Student: The target is a PqqD family protein from Streptomyces, and the site is a patch of strands and neighbouring loops.

Target sequence: MTARYRRNDQIIDRVEPDGEYFLFNPITAKFNKLNRIAGLVWEVLGETHELDGLTDAVFKRVKGVDRSTLEADLRRLLDDMESRDLVVVDA

Starting minibinder, 90 residues: STLKEKEQNLKYATKLEALLKELDKMKNPTAEAVKKAVIDPLIAVSKGQKDLFEMMKESGYTPKKKFKTPLEMLAIIKALVKAMIKVLNQ

The two are predicted to dock like this:
């Protein structure tokens, strides 16, 4: 079975007029401001994805990186976002 | 804290008290309705008082466990907002 990634549905999000994502966890009262790539991943995870599908969706929207490099970067980013309780992994 | 910081905290507390009254009127809300009502005030306060969570922990606030229903979400958020108001009024 391949891991599936989804948003933690307890997070409250907002996108600012300038495109920045702000995430609030009402359980911990922690606030997270996402960088550009993390914000894009968060946006795409409005639907559940396996890493391959998530990489495809992000790859269409970034420039100057090959797909295999992007996939490795996204794996590390997803691990970070999971460690901050922003993303849930269903294996 | 400075006089300016105290005045700002009181403004945030007033905003959150208005939010709490709005939340108290909700009956059987959807999760989206709760999220929409709280996101702007909570972001504004979090941006304006970056130490708020640490202040709440120092005052004895205990984070709640995860929620599974919109009513549980509402209850957790009301408790959080009450704790924020308490700390901002110190």
């Amino acid at each position: 079975m391949t891991a599936r990634y989804r948003r933690n549905d307890q997070i409250i999000d907002r996108v600012e007029p300038d495109g920045e994502y702000f995430l609030f966890n009402p359980i911990t009262a922690k606030f997270n401001k996402l960088n550009r790539i993390a914000g894009l991943v968060w946006e795409v995870l409005g639907e559940t994805h396996e890493l391959d599908g998530l990489t495809d969706a992000v790859f269409k929207r970034v420039k100057g990186v090959d797909r295999s490099t992007l996939e490795a970067d996204l794996r590390r980013l997803l691990d970070d976002m999971e460690s901050r309780d922003l993303v849930v992994v269903d294996a | 804290s400075t006089l300016k910081e105290k005045e700002q905290n009181l403004k945030y507390a007033t905003k959150l008290e208005a939010l709490l009254k709005e939340l108290d009127k909700m009956k059987n809300p959807t999760a989206e309705a709760v999220k929409k009502a709280v996101i702007d005030p909570l972001i504004a306060v979090s941006k304006g008082q970056k130490d708020l969570f640490e202040m709440m922990k120092e005052s004895g606030y205990t984070p709640k466990k995860k929620f599974k229903t919109p009513l549980e979400m509402l209850a957790i958020i009301k408790a959080l907002v009450k704790a924020m108001i308490k700390v901002l009024n110190q």

Tutor: All the structures and binding effects here, however believable, are computed rather than measured. Each mutant is built on, and compared with, the best design so far, which we call the template.

Student: What happens with the binder swaps K35Y and F67S?

Tutor: Lys35, in helix 2, hydrogen-bonds to the backbone of target Asp9 and rests on Ile12. Phe67, in a loop, lies against target Gln10 and Ile27, and its backbone bonds to Gln10. Predicted affinity falls sharply. No reliable binding pose emerges, so the blame cannot be divided.

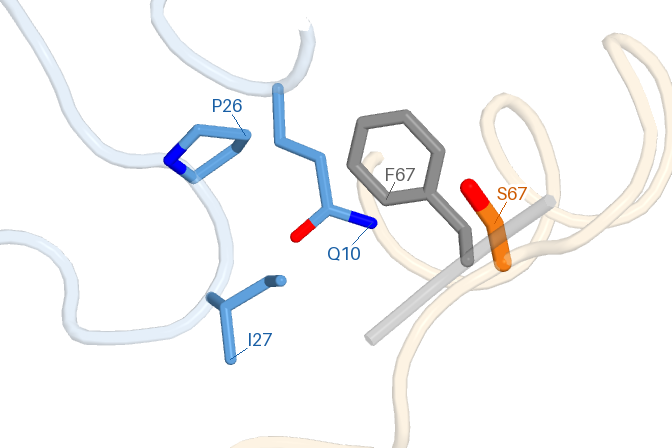
F67S laid onto the earlier pose, with the old side chain gray, the new one orange, and target Gln10, Pro26 and Ile27 blue. Here and below, any dashes link polar atoms that lie close in one sampled model; the text follows the consensus of the predictions, so the two can differ.

Student: What about K47E with L80F?

Tutor: Lys47, in helix 2, contacts target Phe22, while Leu80, in helix 4, meets target Phe24 and Pro26. This mutant ranks worse. Glu47 only grazes Phe22, and Phe80 trades Pro26 for target Ala29. Poorer coverage of those two rings may be the cost.

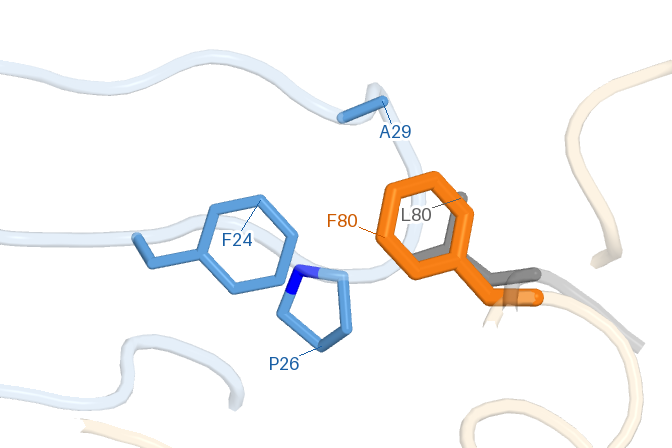
L80F beside target Phe24, Pro26 and Ala29.

Student: And F67D with I77V?

Tutor: Phe67 covers target Gln10 and Ile27, and Ile77, in helix 4, sits on target Pro26. The predicted effect is strongly negative. The pose is uncertain, but both swaps remove nonpolar surface that these target loops probably favor.

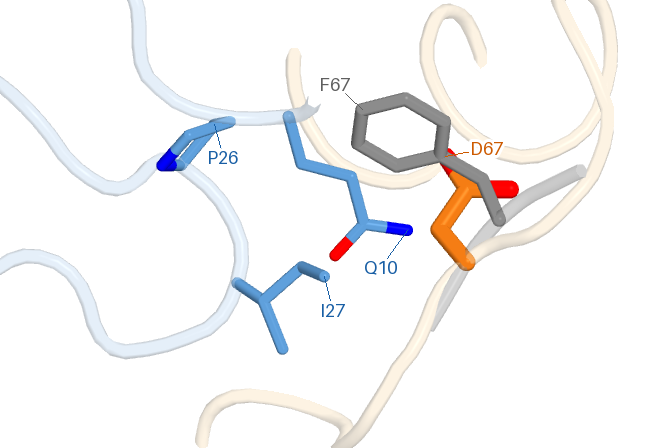
F67D near target Gln10, Pro26 and Ile27.

Student: How do I39M and D40N fare?

Tutor: Both are in helix 2. Ile39 lies along target Ile12, Asp13 and Arg14, and Asp40 forms a salt bridge with that arginine. The pair is predicted to be neutral, so the template stays. Met39 leaves Asp13 but reaches target Phe22 and Phe24, while Asn40 hydrogen-bonds to Arg14. Extra packing might offset the lost charge pairing.

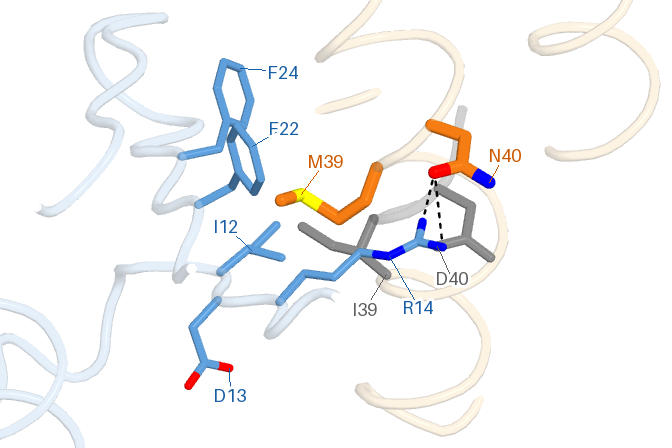
I39M and D40N among target Ile12, Arg14, Phe22 and Phe24.

Student: What if D40E comes with K47H?

Tutor: Asp40 pairs with target Arg14, and Lys47 leans on target Phe22. Predicted affinity is about unchanged, and neither swap is kept. Glu40 preserves the salt bridge and adds packing against Arg14, while His47 just brushes target Phe31. Either acid seems able to reach the arginine.

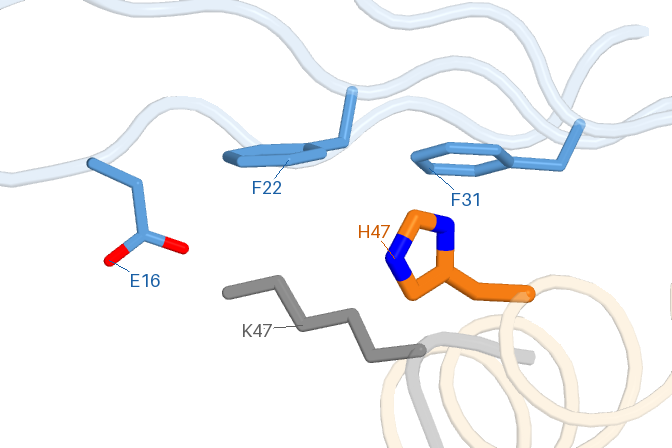
K47H with target Glu16, Phe22 and Phe31.

Student: What do K35L and Y61E do?

Tutor: Lys35 bonds to the backbone of target Asp9, whereas the binder's loop residue Tyr61 only skims target Pro26 and Ile27. The mutant ranks far worse, with no dependable pose. Leucine's side chain cannot donate a hydrogen bond, which may matter, though the new charge at 61 could contribute.

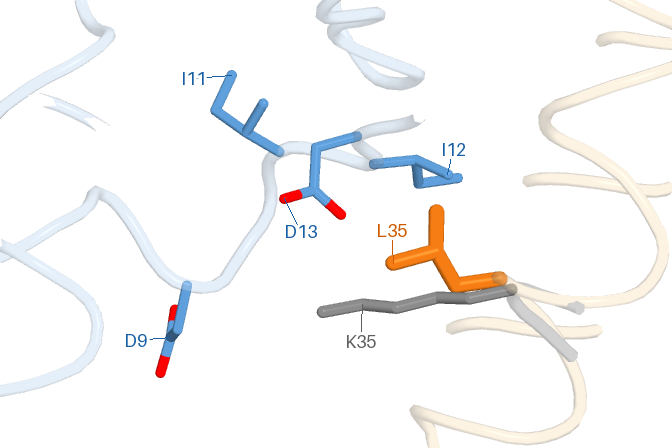
K35L laid onto the earlier pose, near target Asp9, Ile11 and Ile12.

Student: And D40N together with I77A?

Tutor: Asp40 bridges to target Arg14, and Ile77 covers target Pro26. These swaps are expected to reduce affinity, and the pose is unresolved. Since D40N also appears in a neutral mutant, suspicion leans toward alanine being too small to cover the proline.

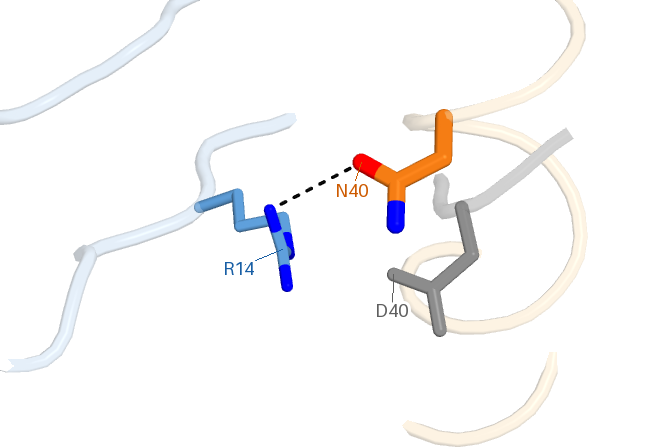
D40N beside target Arg14.

Student: Suppose D40N is paired with F67G instead.

Tutor: Along with the Arg14 salt bridge, that involves the ring lying on target Gln10 and Ile27. The predicted effect is negative. There is no trustworthy pose to inspect, but glycine removes the side chain and may loosen the binder's loop.

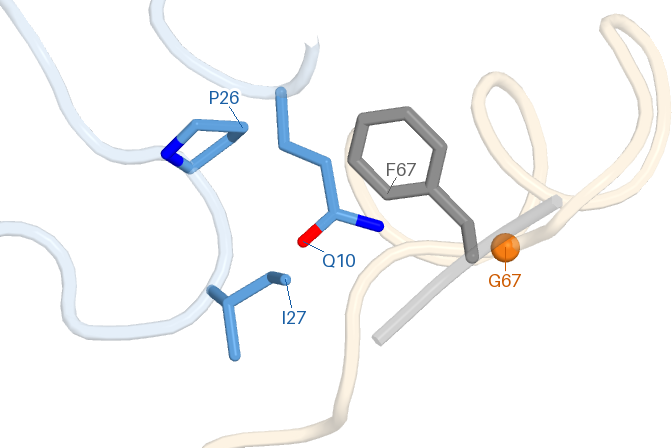
F67G laid onto the earlier pose, near target Gln10, Pro26 and Ile27.

Student: How about I43V and F67H?

Tutor: Ile43, in helix 2, touches target Arg14, and Phe67 holds target Gln10 and Ile27. Predicted affinity falls. Val43 still meets Arg14, but His67 loses the backbone bond and Ile27, scarcely reaching Gln10. The more polar ring looks the likelier cause.

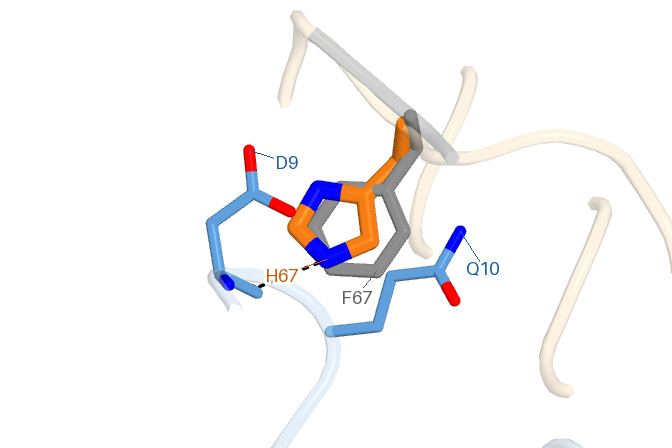
F67H near target Asp9 and Gln10, with the old binder laid onto the new pose.

Student: What comes of K35L with D40S?

Tutor: Lys35 and Asp40 make helix 2's polar links to target Asp9 and Arg14. The combination is predicted to be strongly deleterious. No clear pose remains, perhaps because the backbone bond and salt bridge disappear together.

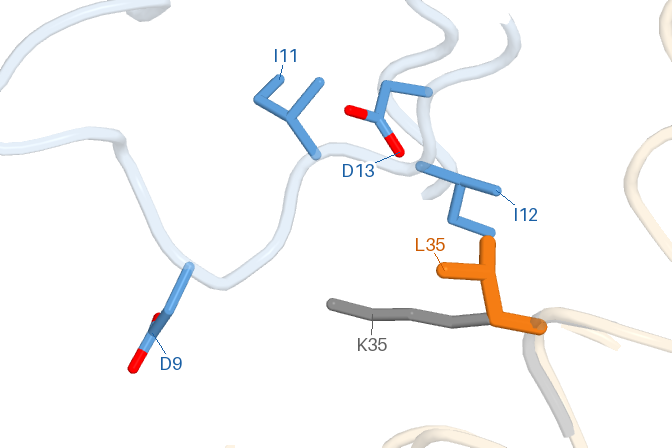
K35L superimposed on the earlier pose, beside target Asp9, Ile11 and Ile12.

Student: What about L52S and F53H?

Tutor: Both are in helix 3. Leu52 has no consistent target contact, and Phe53 lies over target Thr28, Ala29 and Lys30. Predicted affinity rises, and this becomes the template. Ser52 hydrogen-bonds to the backbone of Ala29. His53 bonds to the backbone of Thr28, pairs its own backbone with that of Ala29, and still touches Lys30. Binder Met56 also settles on Thr28. Satisfying the target's backbone polar groups probably helps, though neither swap can be credited alone.

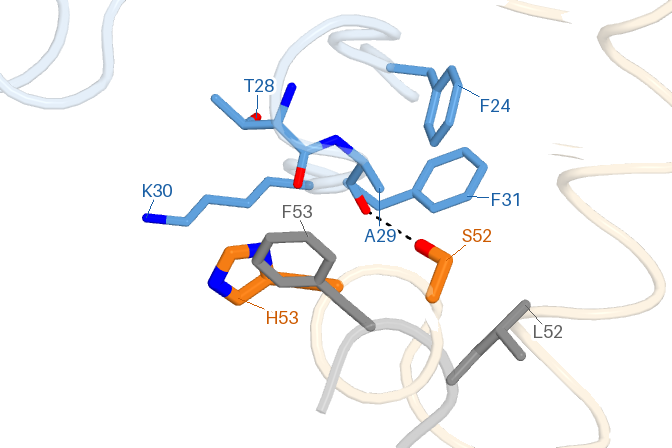
L52S and F53H with target Thr28, Ala29 and Lys30.

Student: On that template, what do I43V and I76Q do?

Tutor: Ile43 now contacts target Arg14, Phe22 and Phe31, and Ile76, in helix 4, touches target Ile27. The mutant ranks worse. Val43 retains only Arg14, and Gln76 merely grazes target Pro26 and Ile27. Thinner hydrophobic packing at both places could explain it.

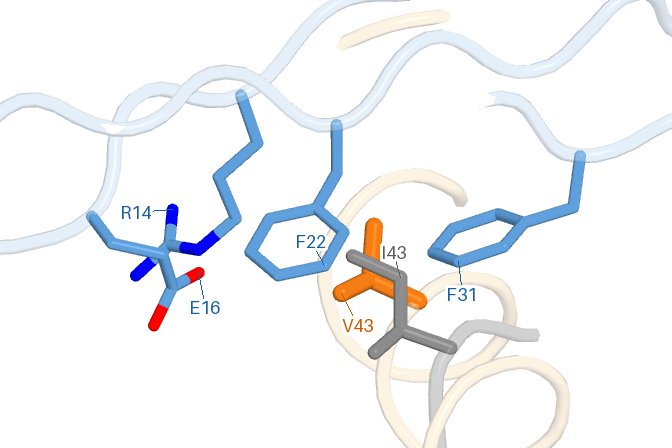
I43V among target Arg14, Glu16, Phe22 and Phe31.

Student: And I43V with F67L?

Tutor: Ile43 spans those same three residues, while Phe67 engages target Gln10 and Ile27. The predicted effect is negative. Leu67 keeps its predecessor's contacts, but Val43 loses Phe22. Elsewhere in the binder, Ile76 leaves Ile27 and Lys47 approaches the similarly charged target Arg14. These shifts may outweigh the bonds Lys35 gains to the target backbone.

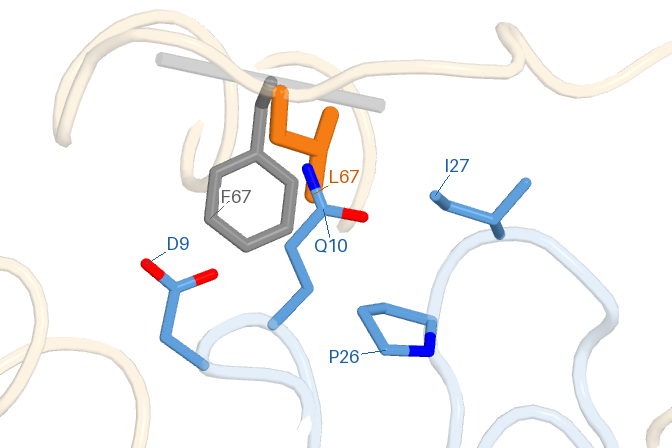
F67L beside target Gln10, Pro26 and Ile27.

Student: How do L42Y and K66E turn out?

Tutor: Leu42, in helix 2, sits on target Phe24, and the loop residue Lys66 on target Gln10. Predicted affinity falls steeply. Tyr42 touches target Phe24 and Phe31, while Glu66 hardly reaches Gln10 or Ile27. The contacts don't explain so large a drop, though burying a hydroxyl or reversing a charge might.

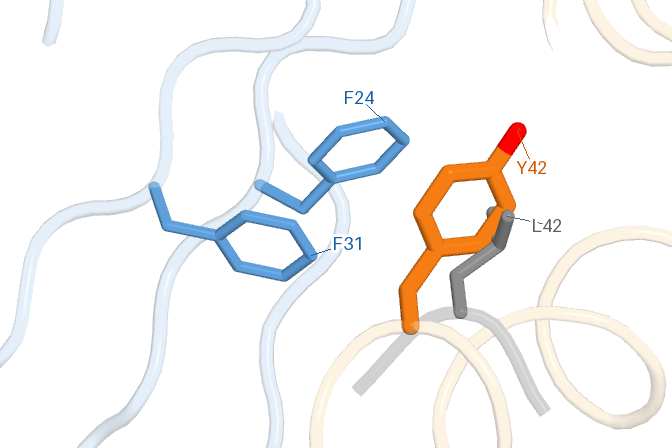
L42Y with target Phe24 and Phe31.

Student: What if I43V accompanies I77L?

Tutor: Ile43 meets target Arg14, Phe22 and Phe31, and Ile77 meets target Pro26. The pair is predicted to be beneficial, and both swaps enter the template. Val43 keeps all three partners here, Leu77 adds target Ile12, and binder Phe67 gains Pro26, although Lys47 again nears Arg14. Because the earlier I43V mutants rank worse, leucine's shape may be the useful change, but it isn't tested alone.

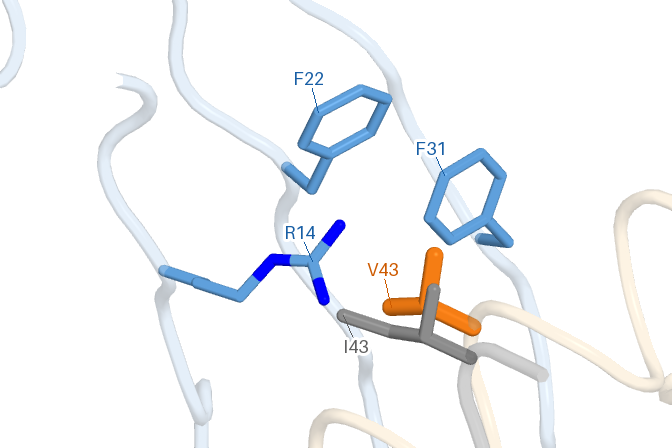
I43V beside target Arg14, Phe22 and Phe31.

Student: What happens with N28E and S46F?

Tutor: The binder's loop residue Asn28 makes no lasting target contact, and Ser46, in helix 2, touches target Phe31. This mutant ranks worse. Glu28 stays out of contact, and Phe46 adds target Phe24. Binder Tyr61 and Lys64 gain bonds to the target backbone, but Ser52 and His53 lose theirs. The bulky ring may shift the binder enough to dislodge helix 3.

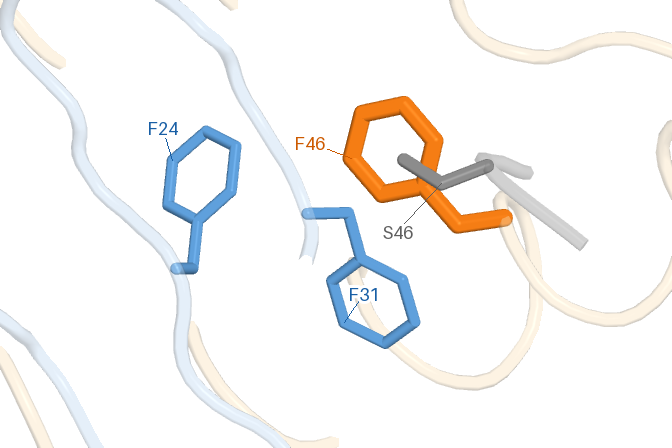
S46F near target Phe24 and Phe31.

Student: And V43S with K66I?

Tutor: Val43 nestles among target Arg14, Phe22 and Phe31, and Lys66 rests on target Gln10. These swaps are expected to reduce affinity greatly. Both new residues make only glancing contact with those partners. Serine is probably too small and polar for the aromatic patch, though losing Lys66 may also count.

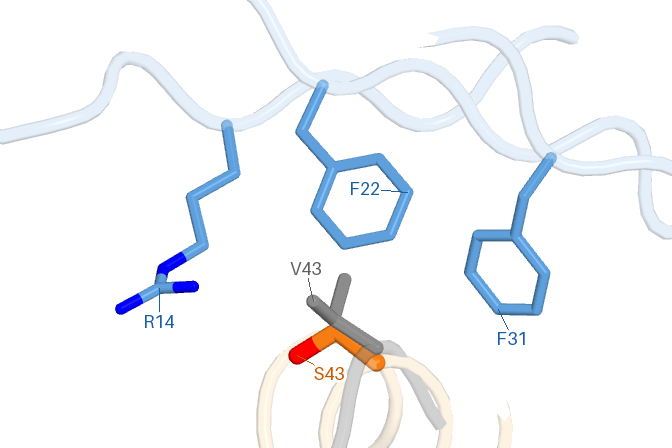
V43S among target Arg14, Phe22 and Phe31.

Student: How about Q49G and F67L?

Tutor: Gln49, in a binder loop, has no regular target partner, while Phe67 covers target Gln10, Pro26 and Ile27. The predicted effect is positive, so both swaps are carried forward. Gly49 stays out of contact, and Leu67 retains all three partners and the backbone bond. Binder Lys35 gains bonds to the backbones of target Asp9 and Ile11, while Lys66 leaves Gln10 and Leu77 leaves Ile12. F67L also occurs in a mutant that ranks worse, so context seems to matter. Glycine might let the binder settle differently.

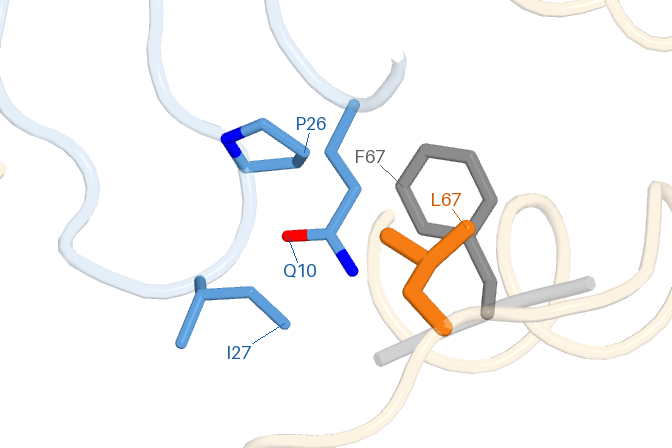
F67L with target Gln10, Pro26 and Ile27.

Student: What do K35L and I39L do?

Tutor: Lys35 makes those two backbone bonds and touches target Ile12, and Ile39 lies on target Ile12 and Arg14. Predicted affinity falls a long way. Leu39 keeps both partners, but Leu35 retains only Ile12. Binder Val43 also loses Arg14, and Leu67 its packing against Gln10. The missing hydrogen bonds are the likeliest cause.

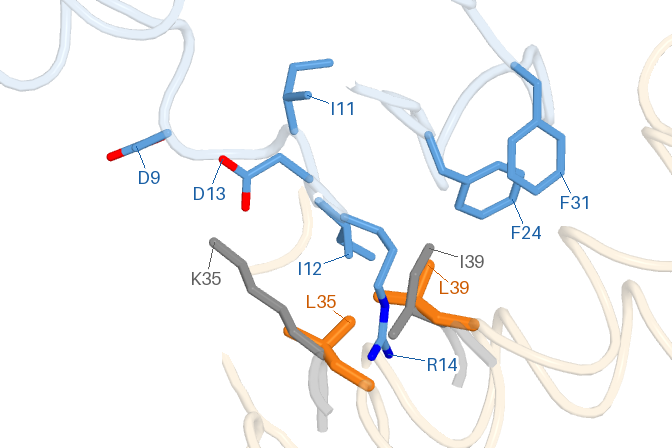
K35L and I39L near target Asp9, Ile11, Ile12 and Arg14.

Student: Which design is best overall?

Tutor: The template carrying I43V, Q49G, L52S, F53H, F67L and I77L. It ranks far better than the start, and its interface is predicted with confidence.

Its sequence: STLKEKEQNLKYATKLEALLKELDKMKNPTAEAVKKAVIDPLVAVSKGGKDSHEMMKESGYTPKKKLKTPLEMLAILKALVKAMIKVLNQ

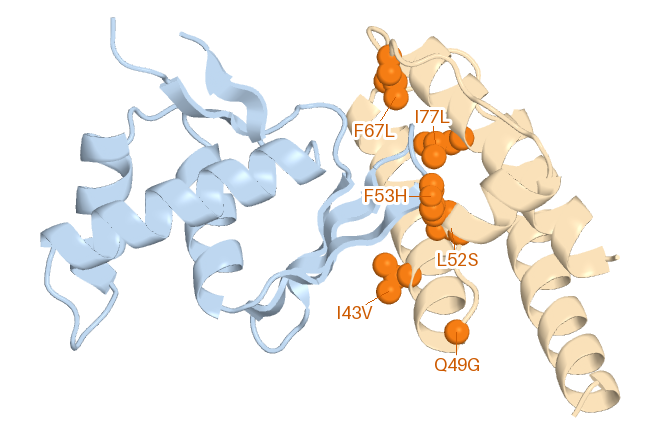
The final complex, with the target pale blue, the binder pale orange, and side chains that differ from the start as orange spheres.

Student: So what does this target want from a binder?

Tutor: The predictions favor a hydrophobic centre flanked by hydrogen bonds to the target's backbone. On one side, binder Lys35 bonds to target Asp9 and Ile11. Every mutant replacing it ranks far worse, though each carries a second swap. On the other side, the polar pair Ser52 and His53 engages target Thr28 and Ala29.

Between them, medium-sized aliphatic side chains are favored. Binder Ile39, Leu42, Val43, Leu77 and Leu80 together cover target Ile12, Arg14, Phe24, Pro26 and Phe31. Binder position 67 suits leucine or phenylalanine, lying against target Gln10 and Ile27 with its backbone bonded to Gln10. Position 40 suits an acid facing target Arg14, although asparagine is tolerated in one pairing, and binder Lys47 ends up resting on target Phe22 and forming a salt bridge with Glu16.

Since the swaps come in pairs, the warnings are inferences. The predictions argue against small or polar residues at binder position 67, serine at 43, smaller side chains at 77, aromatic bulk at 42, 46 or 80, and replacing Lys66. A new contact seems worth having mainly when the existing backbone bonds and hydrophobic packing survive it.